Interviewer: An aspartate on a helix, flanked by hydrophobic side chains and lysines, marks this site on a bacterial plasmid stabilization system protein. The binder is a nanobody.

The target sequence is: MSSSKFEIKVDPKASRDIKKLQYANPTVTKRIVKLIDSLSFNPYSGKHLKGKKQGCYSLRSGDYRIIYEVHSPQKVVHIIRIGHRKDIYR

The starting nanobody is: QVKLEESGGGLVQAGGSLRLSCAASGRTLLLFYMGWFRQTPGKERELVAAISYSGINIHYADSVKGRFTISRDNAKSTVYLQMNSLKPEDTAVYYCAARYLGEDDDYWGPGTQVTVSS

Modelled complex:
Amino acid sequence: MSSSKFEIKVDPKASRDIKKLQYANPTVTKRIVKLIDSLSFNPYSGKHLKGKKQGCYSLRSGDYRIIYEVHSPQKVVHIIRIGHRKDIYR
Amino acid sequence: QVKLEESGGGLVQAGGSLRLSCAASGRTLLLFYMGWFRQTPGKERELVAAISYSGINIHYADSVKGRFTISRDNAKSTVYLQMNSLKPEDTAVYYCAARYLGEDDDYWGPGTQVTVSS
Repeated sequence: MSSSKFEIKVDPKASRDIKKLQYANPTVTKRIVKLIDSLSFNPYSGKHLKGKKQGCYSLRSGDYRIIYEVHSPQKVVHIIRIGHRKDIYR
Repeated sequence: QVKLEESGGGLVQAGGSLRLSCAASGRTLLLFYMGWFRQTPGKERELVAAISYSGINIHYADSVKGRFTISRDNAKSTVYLQMNSLKPEDTAVYYCAARYLGEDDDYWGPGTQVTVSS
């Protein structure tokens, strides 16, 4: 059933994050892009993050994290930040 | 900036096949959502096929499903459209398009003519 597929939207901050990563670490970038694509089928595969806002998740790729929101009524995954675990929560 | 250039268009008899290529220069295609569009005179440009960054997500217009196949080779910075069982209705200028991850604007090639004779 293709009707459960989510649209991927990318925040400008995340776009800048991945531009920097593309230059610095092409291998990690390939893995992250594949994970971003997969969220259209598996939006809830990341770790749920506690906070003010429900629906926030973190997906890991080694030492790197993708921070995203799931907007279920609209069927949208919004990619917020991408970066190294030491830097991403600041 | 990315520059896109299509190739592989031409004249073909109905029932024939063509393979279009879209070569990117200046940048790798890894972070680009890619698509093929087509336009006939007097009509608006329509989406033919699209392929996501890693190739996991693919979409086709209903009019081409089962006949056309989109693929990408990020190592070669190239996107392909294999067009089989061509019909006169497929006659159009075919455009390659790219949208960078997180941007709203598209980059476009100059287009390549496909003409299918009956």

How do they meet?

Designer: All the structures and binding outcomes here are computed predictions, not measurements. Counting sequentially along each chain, without antibody numbering, that aspartate is target Asp37. The binder's CDR2 loop surrounds it, with Ser52 and Ser54 making hydrogen bonds and Tyr53 and Ile56 resting against it. CDR1 covers a patch including target Gln22 and Val33, while CDR3 reaches target Val10, Ser15 and Lys19.

Interviewer: Binder Leu30 in CDR1 lies against target Thr29, Lys30 and Val33, while Asp106 in CDR3 has no lasting contact. Should I worry about Leu30→Tyr + Asp106→Leu?

Designer: No, it should enhance binding, and this mutant becomes the parent, the design to build on and compare against. Tyr30 keeps those neighbours and hydrogen-bonds to the backbone of target Pro26. Binder Tyr53 and Asn57 gain hydrogen bonds to target Asp37, though contacts with target Ile18 and Lys5 lapse. Leu106 finds no steady partner, so the tyrosine is the likelier contributor, but the pair leaves that unproven.

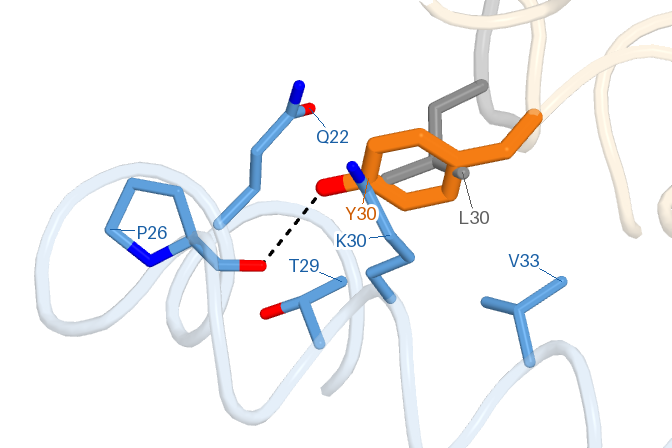
Leu30→Tyr, with the old side chain gray, the new one orange, and target Gln22, Pro26, Thr29, Lys30 and Val33 blue. These views use one predicted model apiece and draw its polar contacts as dashes; some don't hold up in repeat predictions, and the text doesn't count them.

Interviewer: In CDR3, Tyr100 leans on target Lys19. Binder Leu101 touches target Val10 and Val33 and makes a backbone hydrogen bond to Ser15, while binder Gly102 grazes Val10 and Ser15. Is Tyr100→Asp + Leu101→Ile + Gly102→Leu likely to strengthen binding?

Designer: No, it is predicted to weaken it greatly. No reliable arrangement of the complex emerges, so there are no new contacts to read. Losing an aromatic ring or the glycine's flexibility could unsettle the loop, but no single substitution can be blamed.

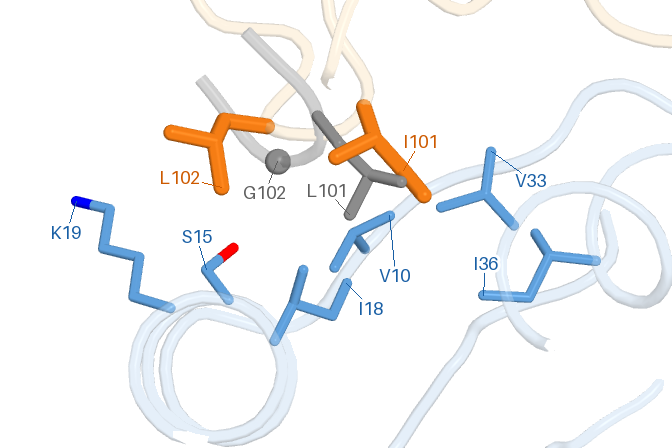
Leu101→Ile + Gly102→Leu, with target Val10, Ser15, Ile18, Lys19 and Val33.

Interviewer: Binder Tyr53 covers target Val33 and Asp37, and its backbone bonds to the latter. Would Tyr53→Gly + Tyr100→Asp, which also replaces the ring beside target Lys19, make binding worse or better?

Designer: Far worse, in the prediction, and the nanobody cannot be placed with confidence. Removing large rings from two loops plausibly costs too much packing surface, and glycine may also loosen CDR2.

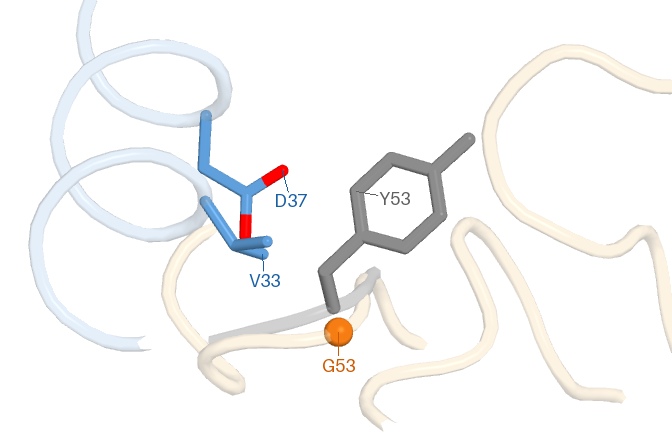
Tyr53→Gly, with target Val33 and Asp37.

Interviewer: Ile56 in CDR2 sits against target Asp37, Ser38 and Phe41. Does Ile56→Lys improve binding?

Designer: No, predicted binding gets worse. Lys56 touches only target Asp37, without forming a salt bridge, and binder Tyr53 loses its backbone bond to that residue. Hydrophobic cover for Phe41 seems more useful here than a positive charge near the aspartate.

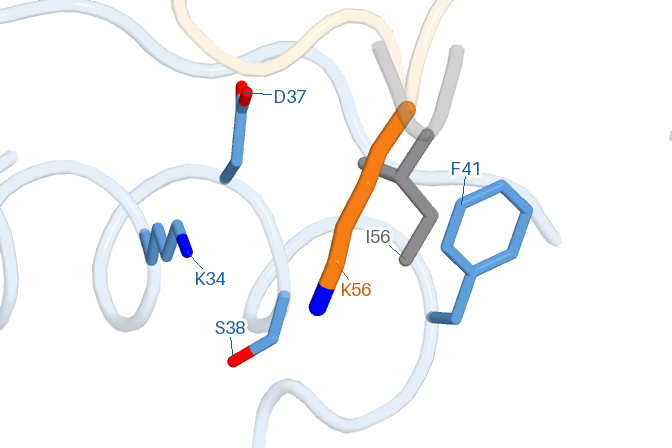
Ile56→Lys, with target Lys34, Asp37, Ser38 and Phe41.

Interviewer: Binder Ser54 touches target Lys34 and holds Asp37 through both backbone and side chain. Asp104 and Asp105 in CDR3 have no regular partners. How would Ser54→Thr + Asp104→Ser + Asp105→Ser change engagement?

Designer: It strengthens the modelled engagement, and this mutant is the new parent. Thr54 makes the same contacts as serine, and neither new serine settles on the target, so the contacts don't explain the gain. Threonine's branch might steady CDR2, or reduced negative charge might suit CDR3.

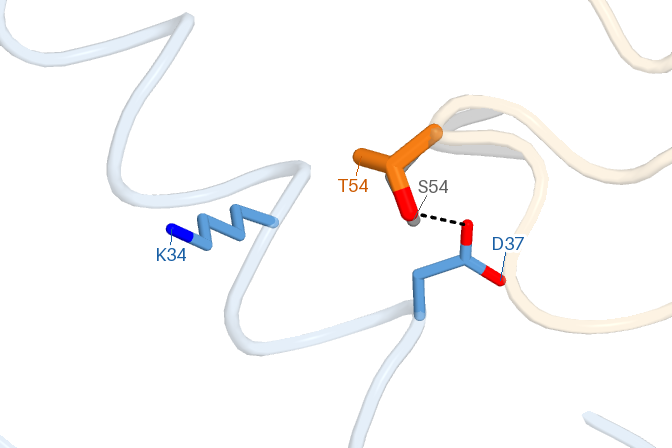
Ser54→Thr, with target Lys34 and Asp37.

Interviewer: Leu31 in CDR1 rests on target Gln22, and binder Tyr100 still meets target Lys19. Should I worry about Leu31→Pro + Tyr100→Thr?

Designer: Yes, binding is predicted to worsen sharply. Neither new residue holds a contact, and the nanobody shifts, bringing its Phe32 onto target Ile8, Val33 and Ile36. Binder Tyr30 loses target Val33 and a hydrogen bond it makes to Gln22 in this parent, and binder Tyr53 loses its bond to Asp37. Proline may distort CDR1 while threonine falls short of Lys19, but their effects cannot be separated.

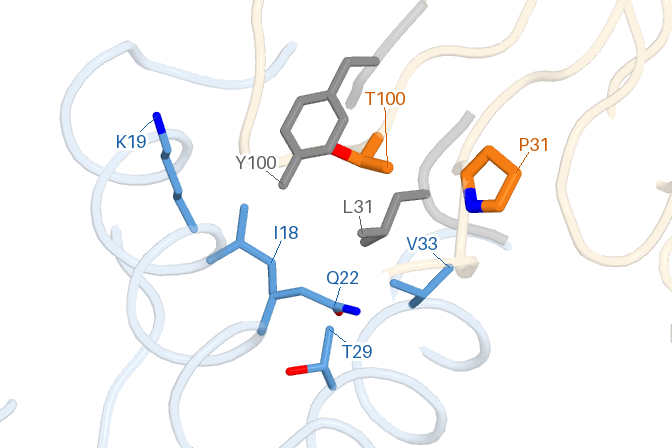
Leu31→Pro + Tyr100→Thr, with target Ile18, Lys19, Gln22, Thr29 and Val33.

Interviewer: Is Tyr100→Leu alone, at that same contact with target Lys19, likely to strengthen binding?

Designer: No, it is expected to weaken it. Leu100 makes no lasting contact, the nanobody moves, and the salt bridge from binder Glu103 to target Lys19 disappears. Binder Phe32 picks up target Val33 and Ile36, apparently without compensating. I infer that the flat ring supports the lysine's long side chain where the glutamate can pair with it.

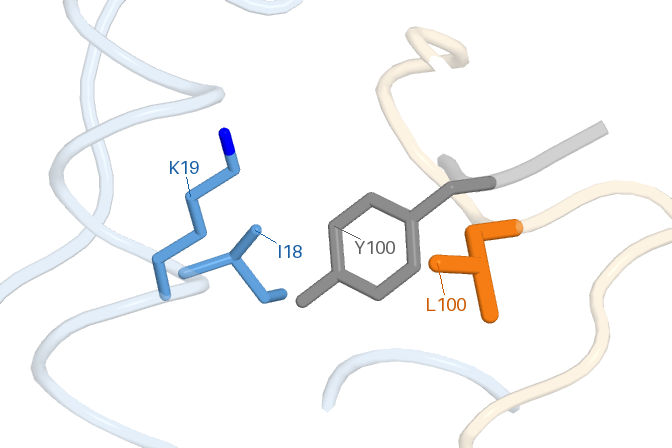
Tyr100→Leu, with target Ile18 and Lys19.

Interviewer: Binder Tyr30 hydrogen-bonds to target Gln22 and spreads over Thr29, Lys30 and Val33. Hypothetically, would Tyr30→Val be worse or better?

Designer: Worse for predicted binding. Val30 only brushes target Val33. It probably lacks the reach to span this patch, and it has no hydroxyl to offer Gln22.

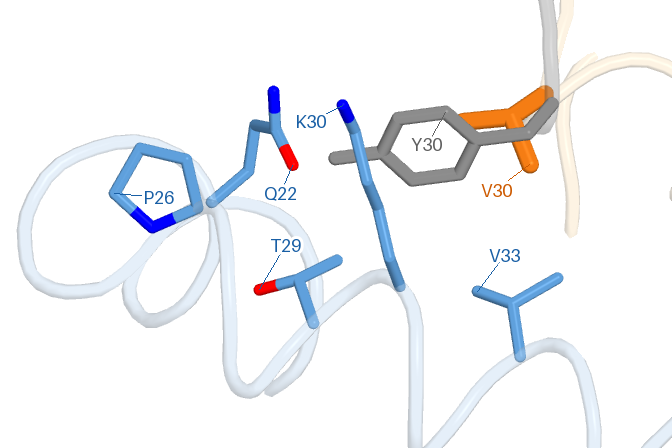
Tyr30→Val, with target Gln22, Pro26, Thr29, Lys30 and Val33.

Interviewer: In this parent, binder Tyr53 meets target Val33 and Asp37, binder Ile56 meets Asp37 and Phe41, and binder Leu101 meets Val10, Ile18 and Val33. Does Tyr53→Leu + Ile56→Thr + Leu101→Pro improve binding?

Designer: No, it makes computed binding worse. The nanobody repositions, with Leu53 merely touching target Asp37 and Pro101 lying against target Ile8 and Val10. Thr56 keeps its neighbours and adds hydrogen bonds to Asp37, but binder residues 53 and 57 lose theirs. The new bonds apparently cannot offset the disruption, whichever substitution causes it.

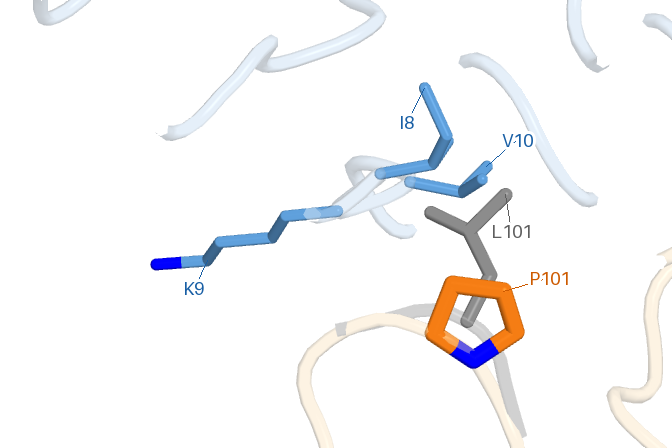
Leu101→Pro, with target Ile8, Lys9 and Val10, and the parent overlaid on the mutant's pose.

Interviewer: Asn57 in CDR2 hydrogen-bonds to target Ser40 and to both the backbone and side chain of Asp37, and it touches Phe41. How would Asn57→His change engagement?

Designer: It weakens the predicted engagement severely. His57 gives up all of those contacts and touches only target Lys5. Asparagine's compact amide can donate and accept hydrogen bonds together, and the bulkier ring probably cannot match its geometry.

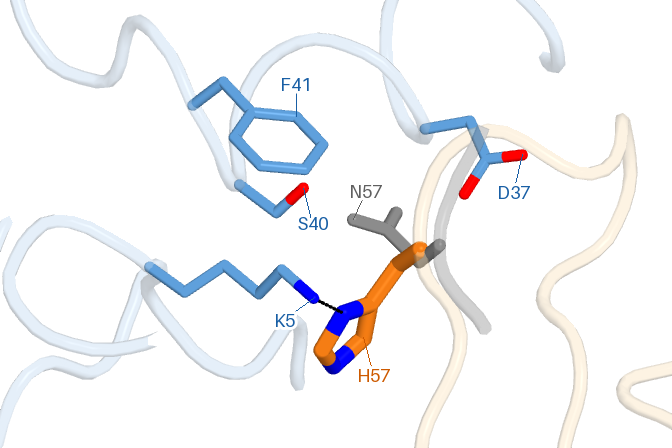
Asn57→His, with target Lys5, Asp37, Ser40 and Phe41.

Interviewer: Binder Tyr30 and Leu31 both contact target Gln22, and binder Tyr53 lies over target Val33 and Asp37. Should I worry about Tyr30→Phe + Leu31→Arg + Tyr53→Asp?

Designer: Yes, binding is predicted to be much worse, with no trustworthy placement on the target. An aspartate beside target Asp37 could be repelled, although the missing hydroxyl at 30 or the long, charged arginine at 31 may matter too.

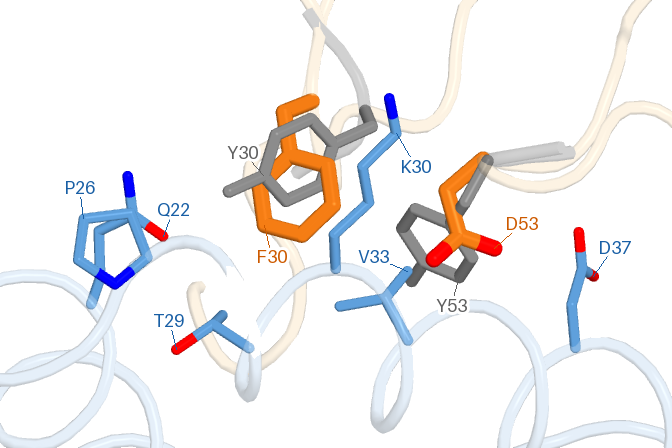
Tyr30→Phe + Tyr53→Asp, overlaid on the parent's pose, with target Gln22, Thr29, Lys30, Val33 and Asp37.

Interviewer: Is Leu31→Ile, changing only the leucine against target Gln22, likely to strengthen binding?

Designer: No, the prediction is weaker binding. Ile31 has no stable contact. Binder Leu29 and Phe32 gain target Pro26 and Val33 respectively, but binder Tyr30 slips off Lys30 and Val33, and binder Tyr53 no longer presses on Asp37. Isoleucine branches closer to the backbone than leucine does, which may change how CDR1 sits.

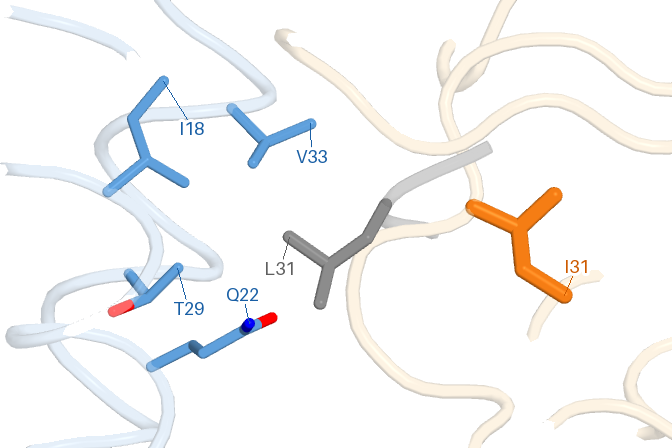
Leu31→Ile, with target Ile18, Gln22, Thr29 and Val33.

Interviewer: Binder Leu31 touches target Gln22, binder Leu101 sits among target Val10, Ile18 and Val33, and binder Glu103 pairs with target Lys19. Would Leu31→Asp + Leu101→Arg + Glu103→Gln make binding worse or better?

Designer: Far worse, as modelled, and no convincing complex forms. Possible causes are the charges replacing two leucines, one of them in a hydrophobic patch, and the removal of the charge needed for the salt bridge. Their shares are unknown.

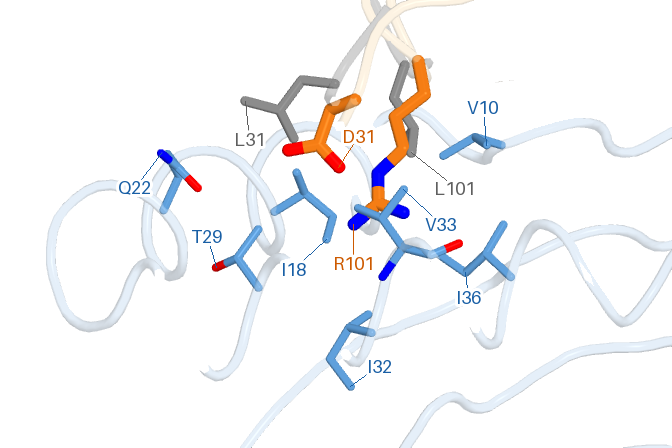
Leu31→Asp + Leu101→Arg, overlaid on the parent's pose, with target Val10, Ile18, Gln22, Val33 and Ile36.

Interviewer: Does Leu31→Thr, putting a small polar residue at the contact with target Gln22, improve binding?

Designer: No, it is predicted to make binding worse. Thr31 finds no steady partner. Binder Phe32 gains target Val33 and Asp37, but binder Tyr30, Tyr53 and Tyr100 lose their packing against target Lys30, Asp37 and Lys19 respectively. Threonine branches early, like isoleucine, so both results suggest that leucine's shape matters here.

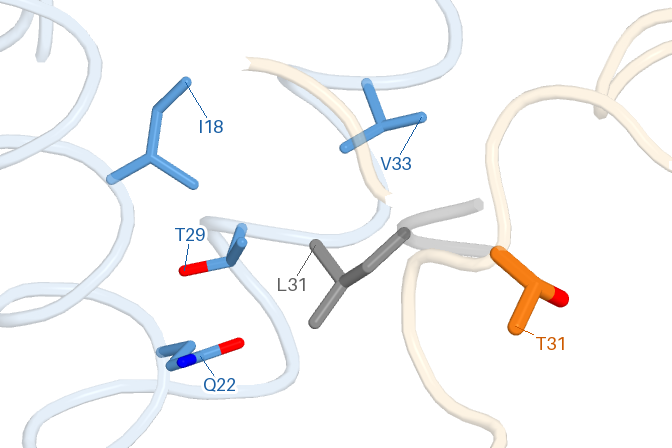
Leu31→Thr, with target Ile18, Gln22, Thr29 and Val33.

Interviewer: Binder Thr54 touches target Lys34 and bonds to Asp37, binder Ile56 covers Asp37 and Phe41, and binder Tyr100 meets target Lys19. How would Thr54→Leu + Ile56→Val + Tyr100→Val change engagement?

Designer: It greatly weakens the computed engagement, leaving the nanobody's position uncertain. The mutant removes a hydroxyl that bonds to Asp37 and shrinks two packing side chains, so the damage may well be shared.

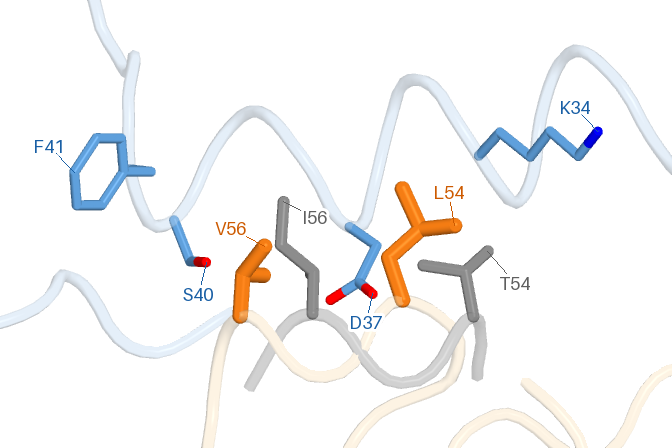
Thr54→Leu + Ile56→Val, with target Lys34, Asp37, Ser40 and Phe41.

Interviewer: Binder Leu101 nestles against target Val10, Ile18 and Val33. Should I worry about Leu101→Ile on its own?

Designer: No, it is expected to enhance binding, and the substitution is kept. Ile101 retains target Val10 and Ile18, gives up Val33, and makes a backbone hydrogen bond to Ser15 that its parent lacks. Early branching may hold this stretch of backbone in a useful shape. That suggests the earlier mutant containing Ile101 suffered from its other substitutions, although its parent also differs.

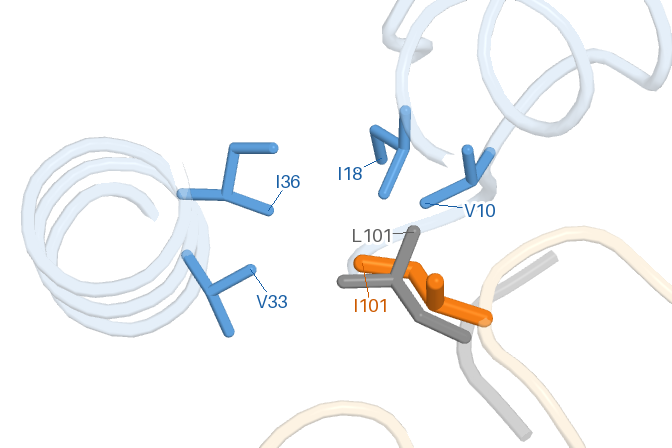
Leu101→Ile, with target Val10, Ile18, Val33 and Ile36.

Interviewer: Which design is best overall?

Designer: That last mutant, which carries Leu30→Tyr + Ser54→Thr + Leu101→Ile + Asp104→Ser + Asp105→Ser + Asp106→Leu. Its predicted binding is far better than the starting nanobody's, and its interface is modelled with confidence.

Its sequence is: QVKLEESGGGLVQAGGSLRLSCAASGRTLYLFYMGWFRQTPGKERELVAAISYTGINIHYADSVKGRFTISRDNAKSTVYLQMNSLKPEDTAVYYCAARYIGESSLYWGPGTQVTVSS

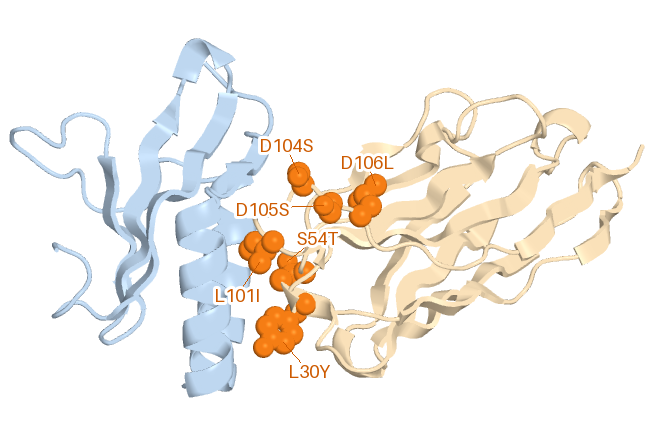
The whole final complex, with the target pale blue, the binder pale orange, and side chains that differ from the start as orange spheres.

Interviewer: So what does this target want from a binder?

Designer: The predictions favor compact, neutral hydrogen-bonding side chains around target Asp37, supplied by binder Ser52, Thr54 and Asn57, the last also reaching target Ser40. Beside them, binder Tyr53 and Ile56 provide aromatic and hydrophobic cover for target Val33 and Phe41.

In CDR1, they favor tyrosine at 30, spanning target Thr29 and Lys30 and bonding to Gln22, and leucine at 31. In CDR3, they favor isoleucine at 101 against target Val10 and Ile18, with the ring of Tyr100 and the charge of Glu103 both meeting target Lys19.

They argue against a short side chain at binder position 30, early branching at 31, lysine at 56, histidine at 57, and giving up the ring at 100. New charges at 31, 53 and 101 also look unfavorable, though that evidence comes only from combined substitutions. Shape has to be judged position by position, since the same exchange of leucine for isoleucine lowers predicted binding at 31 and raises it at 101.